# Editing an antibody Fv against an ArsR family transcriptional regulator

The target is an ArsR family transcriptional regulator: MLDLVRRLARHLRDNPFAGDTKEGITQWWLGLTPASVDLVEQLLASLQAAGLIESVRGLDGLVHYRRTSPDASTNAQFDRLIANPANPQRDR

The starting Fv, whose residues are marked HC (heavy chain) or LC (light chain) and numbered sequentially along each chain: VH: EVQLVESGAEVKKPGSSVKVSCKASGYTFTDYDIHWVRQAPGQGLEWMGGIMPIVDLAYYAQKFQGRVTITADESTSTAYMELSSLRSEDTAVYYCARSNLLRPGEFDVWGQGTTVTVSS VL: QSALTQPASVSGSLGQSVTISCTGTSSDIGDYHFVSWYQQHPGKAPNLMIYETTRSSGVSNRFSGSKSGNTASLTISGLQAEDEADYYCSSLSGNKPLVFGGGTKLTVL

Predicted complex (target, then binder):
Amino acid sequence: MLDLVRRLARHLRDNPFAGDTKEGITQWWLGLTPASVDLVEQLLASLQAAGLIESVRGLDGLVHYRRTSPDASTNAQFDRLIANPANPQRDR
Amino acid sequence: EVQLVESGAEVKKPGSSVKVSCKASGYTFTDYDIHWVRQAPGQGLEWMGGIMPIVDLAYYAQKFQGRVTITADESTSTAYMELSSLRSEDTAVYYCARSNLLRPGEFDVWGQGTTVTVSS
Amino acid sequence: QSALTQPASVSGSLGQSVTISCTGTSSDIGDYHFVSWYQQHPGKAPNLMIYETTRSSGVSNRFSGSKSGNTASLTISGLQAEDEADYYCSSLSGNKPLVFGGGTKLTVL
Repeated sequence: MLDLVRRLARHLRDNPFAGDTKEGITQWWLGLTPASVDLVEQLLASLQAAGLIESVRGLDGLVHYRRTSPDASTNAQFDRLIANPANPQRDR
Repeated sequence: EVQLVESGAEVKKPGSSVKVSCKASGYTFTDYDIHWVRQAPGQGLEWMGGIMPIVDLAYYAQKFQGRVTITADESTSTAYMELSSLRSEDTAVYYCARSNLLRPGEFDVWGQGTTVTVSS
Repeated sequence: QSALTQPASVSGSLGQSVTISCTGTSSDIGDYHFVSWYQQHPGKAPNLMIYETTRSSGVSNRFSGSKSGNTASLTISGLQAEDEADYYCSSLSGNKPLVFGGGTKLTVL
């Protein structure tokens, strides 16, 4: 589970303007099967509730997720997600 | 045993501030967001905001924007909520609750509640 | 007012079933959201009963959750005296902040 958080954060850190549907994120960003879409949606919702990502309804009628802002302070937050989940010695 | 233990009851005057603490134990503090929910006497539950401690990111209901500050201290596994410019309508029980990052909106553990009374 | 609408009160007799509704707009319940149900006895903190349609640990199978269109529902079968409480739904939906319904007082007759 925490590895999934890190991988999603890494993708958004490296691709600050990327956006896709929950299915596209599951398959193309994370390399997971459709069985994981519900879990990925739950993580996306947590990041959205915190304001790190947003959702928009595209012209295709589907919901797409993307970073709220590509700025340096948001980059630092994604860097902390990438570094933290398995490292209890993270800078405090 | 997973617990959230809140600070004790407060009696405050209008115009002052209150800071409620929420100490977490029994789990990895940074795996969960901490949310603050208040309940005025005889009223329903009202979400105030939350914090994602792993990235030190607080977020707020629009109603409380500018009056509430939510913080977390990873070293003590404690979240804080400070509400300023208190009014009589801020008299309520203030709860903290946790939500796992992978189960958004699931408040599976709650603090016992902190009664804040605002009176002149 | 809350964005989620619950009836202010419902009642049922011992052993019967009741259903408590939680209705929002398509952007509150119908779009990309997570609904939870909480029980609150007087003087106590809320207690998680249902996350989406899954019962929380230790919650009786007399409680079930469902969702259809813009309405989530909590159904309590085999009503018991201790089921008398306030019940709240919550929703985390789209770009909107988390919100609670106004609450429903269940009276067991």

All structures and binding effects here are computed predictions, and none has been measured in an experiment.

## HC P104I

HC Pro104, in CDR-H3, rests against the target's Gln42 and Ala45. Would a P104I variant outcompete the starting design, our first reference?

Yes, it is predicted to, and it becomes the reference. The isoleucine touches target Ala45 and Ser46, while HC Met52 reaches target Ser46, HC Val55 meets target Leu52, and LC Tyr51 hydrogen-bonds to target Gln42. A larger nonpolar side chain may seat the loop better on this helix.

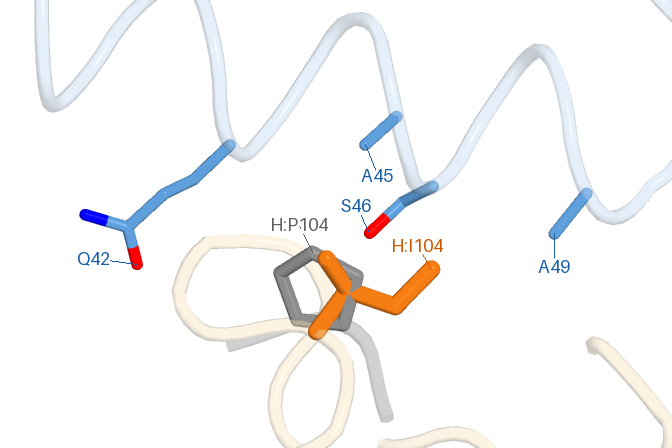
HC P104I, with the old side chain in gray, the new one in orange, and target Gln42, Ala45, Ser46 and Ala49 in blue. Here and below, any dashes link polar atoms that lie close in one sampled model; the text goes by what most predictions agree on, which may be fewer bonds.

## LC H33R

LC His33, in CDR-L1, has no lasting contact with the target. How does H33R change affinity?

Predicted affinity rises, and the edit is kept. The arginine forms a salt bridge with target Glu41, probably because it has the reach and dependable positive charge that histidine lacks.

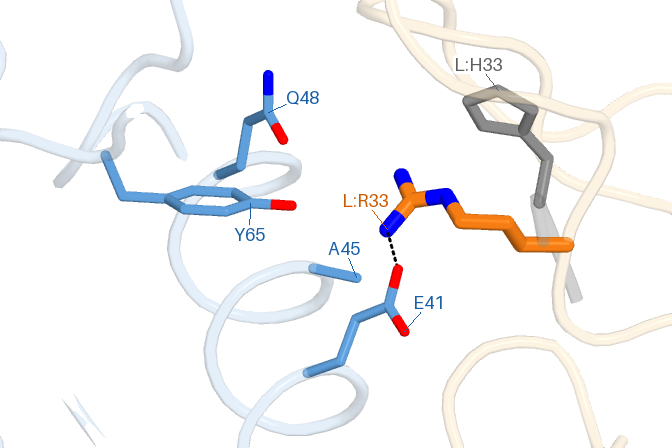
LC H33R with target Glu41, Ala45, Gln48 and Tyr65.

## HC L57I

HC Leu57, in CDR-H2, lies against target Ala50, Leu52 and Gln77. If we swap in L57I, does the binder hold on any differently?

Not really: the modelled hold is about the same, so the reference stands. Isoleucine touches the same residues, suggesting that either shape serves, although HC Leu102 loses contact with target Val5.

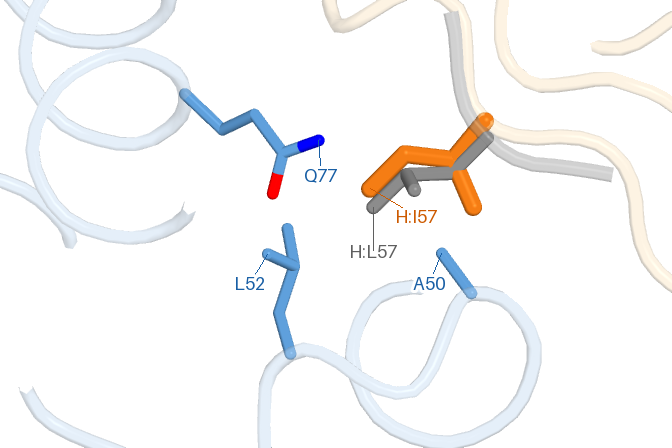
HC L57I with target Ala50, Leu52 and Gln77.

## LC R33W

LC Arg33 pairs with target Glu41. Is R33W worth making?

Probably not. Binding is predicted to fall, and arginine stays. Tryptophan leans on target Tyr65, but the salt bridge is gone, as is the contact between HC Leu102 and target Val5. Aromatic packing seems a poor trade for the charge pair.

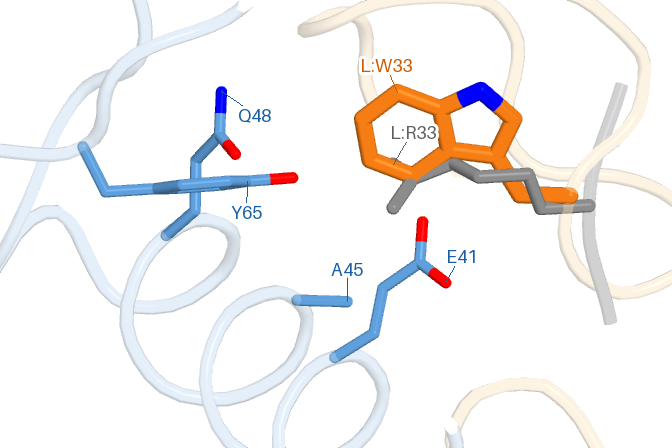
LC R33W with target Glu41, Ala45, Gln48 and Tyr65.

## HC R103I

HC Arg103, in CDR-H3, only grazes target Gln42. Does R103I leave the target bound more firmly than the reference does?

No, far less firmly in the prediction, and the edit is dropped. Isoleucine also grazes Gln42, while LC Tyr51 loses its packing against that target residue. These contacts hardly explain so large a loss. The missing charge may matter, or a side chain branched near the backbone may strain the loop.

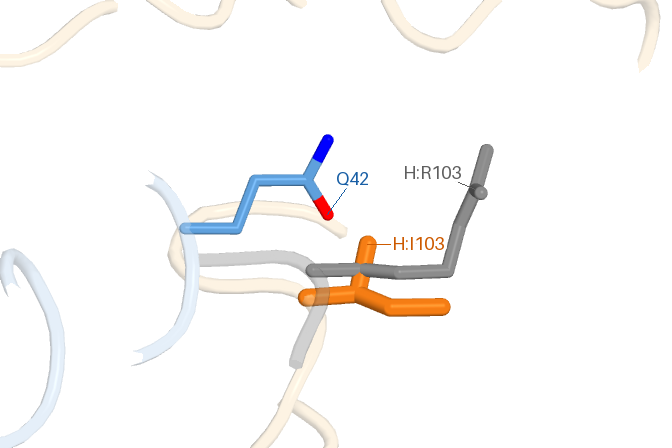
HC R103I with target Gln42.

## LC Y51H

LC Tyr51, a framework residue, lies against target Gln42 and hydrogen-bonds to it. Does Y51H disrupt the association?

No, the computed association is essentially unaffected, and the reference is unchanged. Histidine keeps the hydrogen bond without the packing, which suggests that the packing adds little.

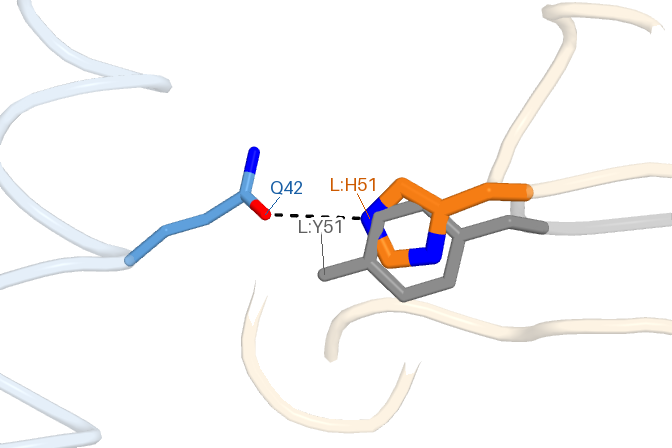
LC Y51H with target Gln42.

## HC M52I

HC Met52, in CDR-H2, spans target Ser46, Leu47 and Ala50. Would an M52I variant outcompete the reference?

No, it is predicted to lose by a wide margin, so methionine stays. Isoleucine reaches only Ala50 on the target. HC Ile54 also parts from target Leu81, though HC Leu101 gains packing with target Ser46. Methionine's long, flexible chain probably follows the helix surface in a way the shorter, branched isoleucine cannot.

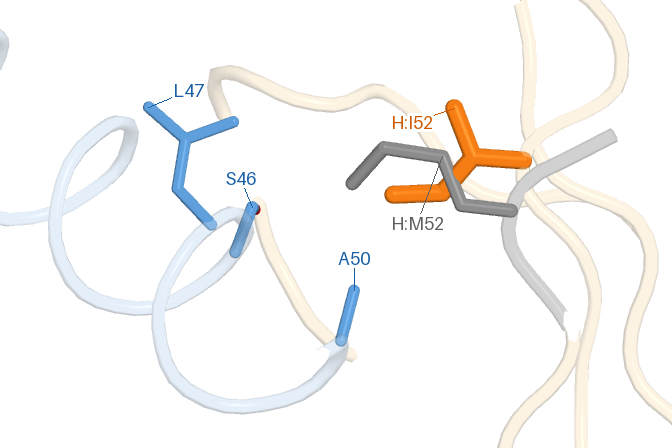
HC M52I with target Ser46, Leu47 and Ala50.

## HC V55F

HC Val55, in CDR-H2, nestles among target Leu52, Gln77 and Leu81. What does V55F do to affinity?

It lowers the predicted affinity and is set aside. The pose shifts, placing phenylalanine against target Leu2, Val5 and Leu81. Other contacts form, including a backbone hydrogen bond from HC Asp56 to target Arg80, but HC Met52 leaves target Ala50 and HC Ile54 loses its contacts with target Arg80 and Leu81. The ring is likely too bulky for valine's niche.

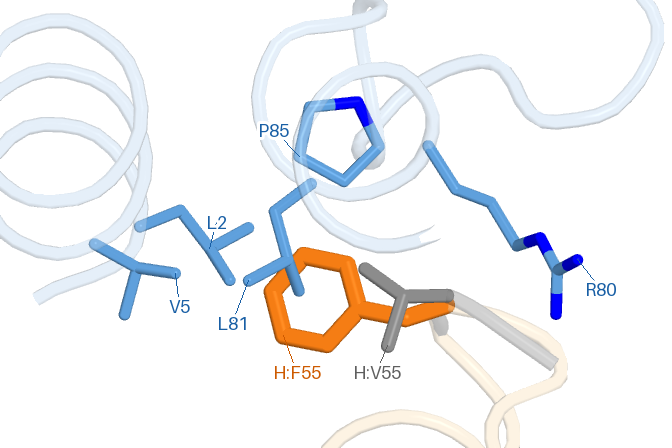
HC V55F, with the old binder laid onto the new pose, beside target Leu2, Val5, Arg80, Leu81 and Pro85.

## HC L57T

HC Leu57 still touches target Ala50, Leu52 and Gln77. With L57T swapped in, does the binder's hold change?

No real change is predicted, and leucine remains. Threonine keeps target Ala50, gives up Leu52 and hydrogen-bonds to Gln77, as does the HC Val55 backbone. HC Thr30 also gains a hydrogen bond to target Asn84. The polar gains may simply offset the lost nonpolar contact.

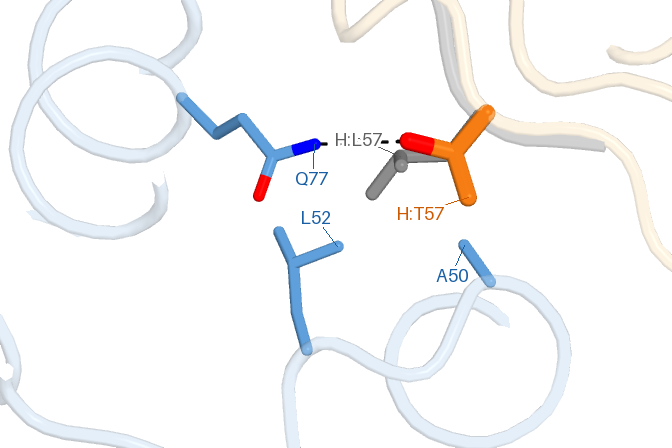
HC L57T with target Ala50, Leu52 and Gln77.

## HC Y59L

HC Tyr59, in CDR-H2, covers target Ala49 and Ala50. Is Y59L worth it?

Probably not: a steep fall in binding is predicted, so tyrosine is retained. Leucine covers only target Ala49. Despite some new CDR-H3 contacts, HC Met52 loses target Ser46, HC Leu57 loses target Gln77, and LC Tyr51 loses its hydrogen bond. The small alanines plausibly offer a flat patch that suits a broad ring.

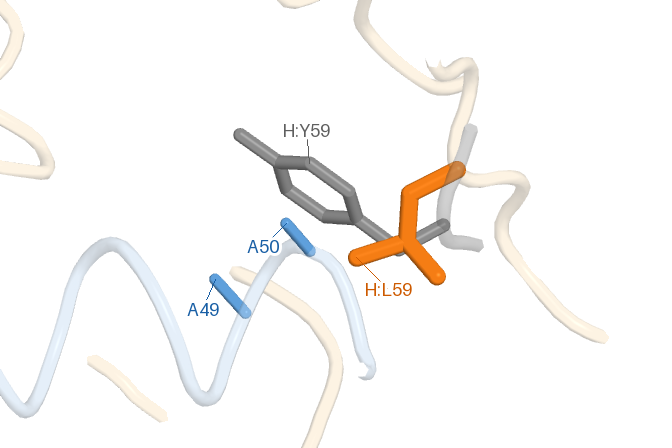
HC Y59L with target Ala49 and Ala50.

## HC L102I

HC Leu102, in CDR-H3, sits among target Met1, Val5 and Leu43. Might L102I leave the target more firmly bound?

No, the modelled binding is much weaker, and the edit is discarded. Isoleucine keeps target Val5 but trades Met1 and Leu43 for Leu39, and LC Tyr51 loses its hydrogen bond to target Gln42. The isomers are similarly hydrophobic, so shape is the likely cause.

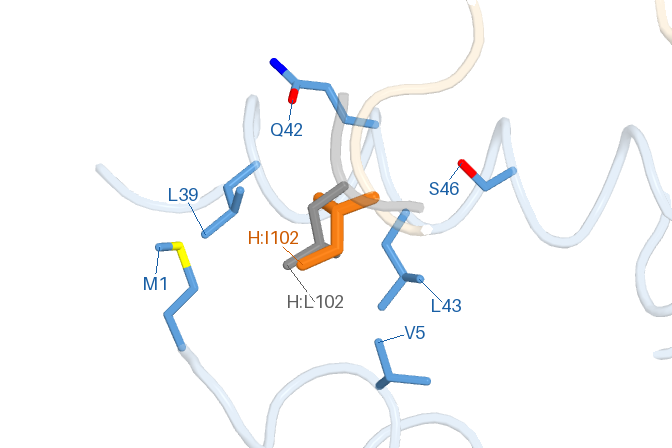
HC L102I with target residues including Met1, Val5, Leu39 and Leu43.

## HC L57A

HC Leu57 contacts target Ala50, Leu52 and Gln77. Does L57A disrupt the association?

No, it is predicted to promote association, and this variant becomes the reference. Alanine touches only target Ala50, while HC Ile54 gains packing with target Arg80 and the HC Val55 backbone hydrogen-bonds to target Gln77. That bond also appears with L57T, without benefit, so it is not the whole explanation. A side chain smaller than leucine, isoleucine or threonine may let the loop settle closer.

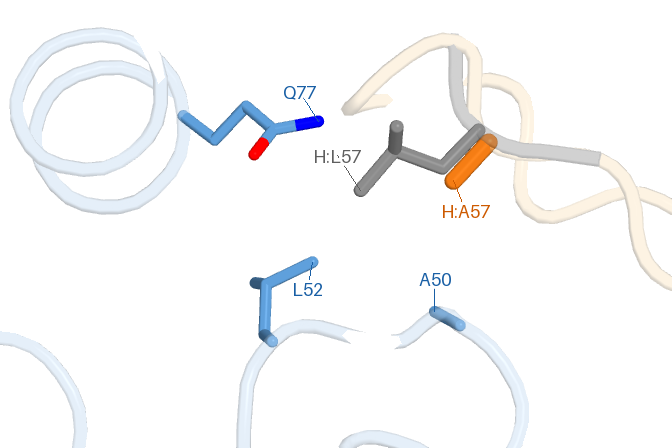
HC L57A with target Ala50, Leu52 and Gln77.

## LC G30R

LC Gly30, in CDR-L1, makes no consistent target contact. Would a G30R variant outcompete the reference?

Plausibly not. They are modelled as evenly matched, and glycine stays. Arginine hydrogen-bonds to the backbone and side chain of target Ser55 and touches Val63. However, HC Asp31 loses its hydrogen bond to the target's Asn87 backbone, and HC Ile54 its packing with target Arg80. Gains and losses may cancel.

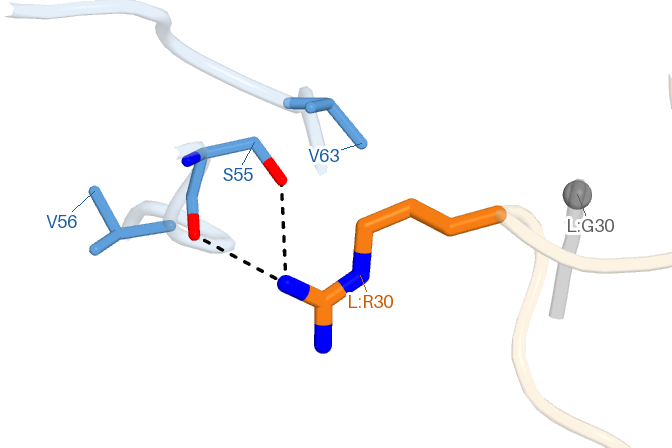
LC G30R, with the old binder laid onto the new pose, beside target Ser55, Val56 and Val63.

## HC R103K

HC Arg103 just brushes target Gln42. How does R103K affect affinity?

Predicted affinity is about unchanged, so the reference stands. Lysine brushes the same residue, and contacts from HC Asp31 to target Asn87 and HC Leu102 to target Val5 lapse. Set beside R103I, this suggests that positive charge or a long, flexible chain matters more here than direct contact.

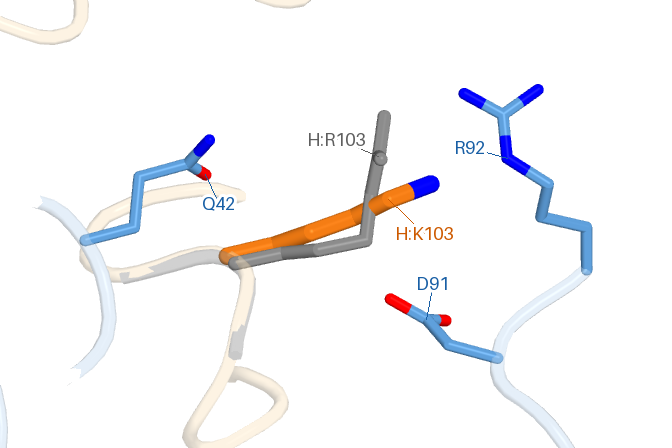
HC R103K with target Gln42, Asp91 and Arg92.

## HC G26N

HC Gly26, in CDR-H1, has no regular partner on the target. If we swap in G26N, is the hold any different?

Not really: the computed hold is much as before, and the edit is not kept. Asparagine finds no partner either, which probably explains the result. HC Asp31 and HC Ile54 lose contacts with target Asn87 and Arg80, respectively, at no evident cost.

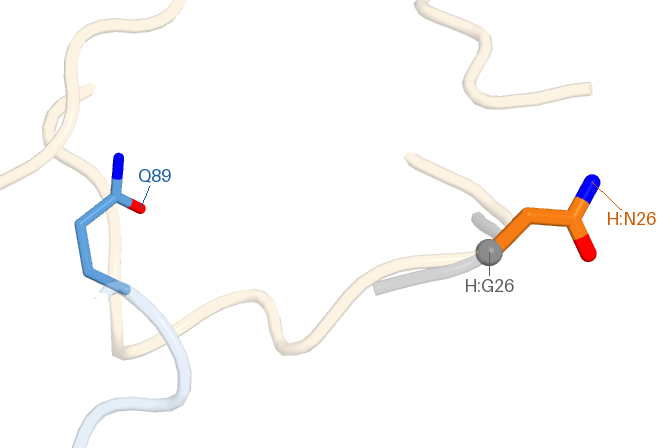
HC G26N with target Gln89.

## HC D33H

HC Asp33, in CDR-H1, does not reliably touch the target. Is D33H worthwhile?

Probably, yes. A gain in binding is predicted, and the edit joins the reference. Histidine lies against target Ser46 and hydrogen-bonds to it, while HC Leu102 gains target Leu39. In exchange, HC Met52, HC Tyr59 and HC Asp31 lose target Ser46, Ala50 and Asn87, respectively. The ring likely suits the serine by combining close packing with a partner for its hydroxyl.

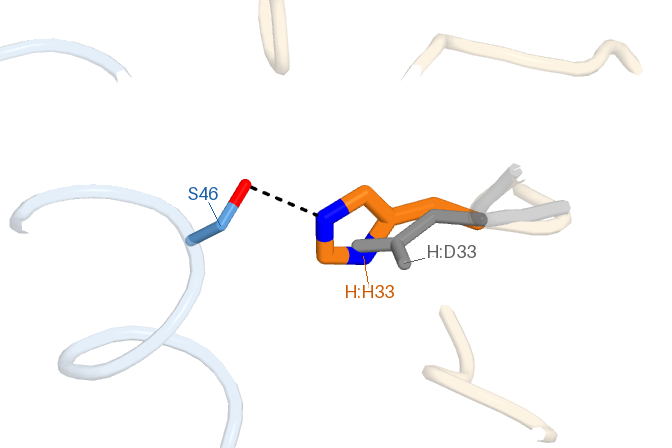
HC D33H with target Ser46.

## LC Y51N

LC Tyr51 both rests on and hydrogen-bonds to target Gln42. Does Y51N leave the target bound more firmly?

No, about as firmly in the prediction, and tyrosine stays. Asparagine makes no stable target contact, while LC Phe34 picks up target Asp38. Together with Y51H, this suggests that the tyrosine's contacts are dispensable.

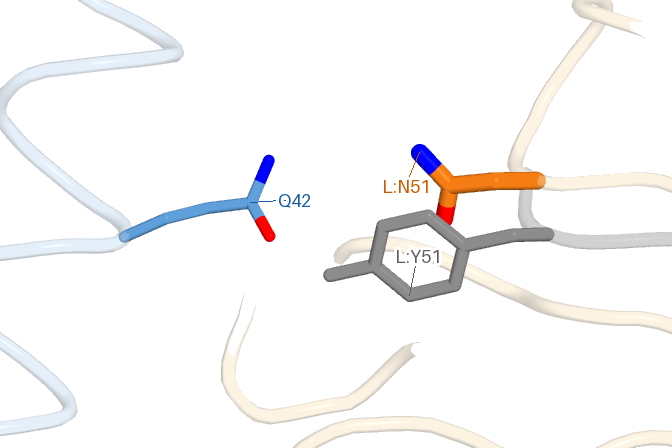
LC Y51N with target Gln42.

## What does this target want from a binder?

The best design combines HC D33H, HC L57A, HC P104I and LC H33R. It has a confidently modelled interface and is predicted to bind far better than the starting design.

Its sequence: VH: EVQLVESGAEVKKPGSSVKVSCKASGYTFTDYHIHWVRQAPGQGLEWMGGIMPIVDAAYYAQKFQGRVTITADESTSTAYMELSSLRSEDTAVYYCARSNLLRIGEFDVWGQGTTVTVSS VL: QSALTQPASVSGSLGQSVTISCTGTSSDIGDYRFVSWYQQHPGKAPNLMIYETTRSSGVSNRFSGSKSGNTASLTISGLQAEDEADYYCSSLSGNKPLVFGGGTKLTVL

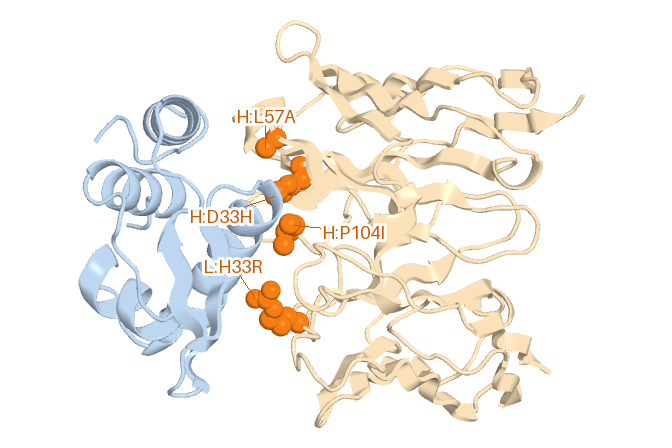
The final complex, with the target in pale blue, the binder in pale orange, and the side chains that differ from the start as orange spheres.

The predictions favor closely fitted nonpolar side chains along the target helix from Leu39 to Ala50: leucine at HC 102, isoleucine at HC 104, a flexible methionine at HC 52 and tyrosine's ring at HC 59. Around target Leu52, Gln77 and Leu81, they favor a compact CDR-H2, with valine at HC 55 and alanine at HC 57.

They also favor specific polar partners for that helix, namely arginine at LC 33 for target Glu41 and histidine at HC 33 for target Ser46. HC 103 fares well with arginine or lysine despite its scant contact.

They argue most strongly against isoleucine at HC 52, 102 or 103 and leucine at HC 59, and also against bulky aromatics at HC 55 or LC 33. The edits tried at HC 26, LC 30 and LC 51 leave predicted binding about the same, so a contact gained or lost is not enough by itself to judge an edit.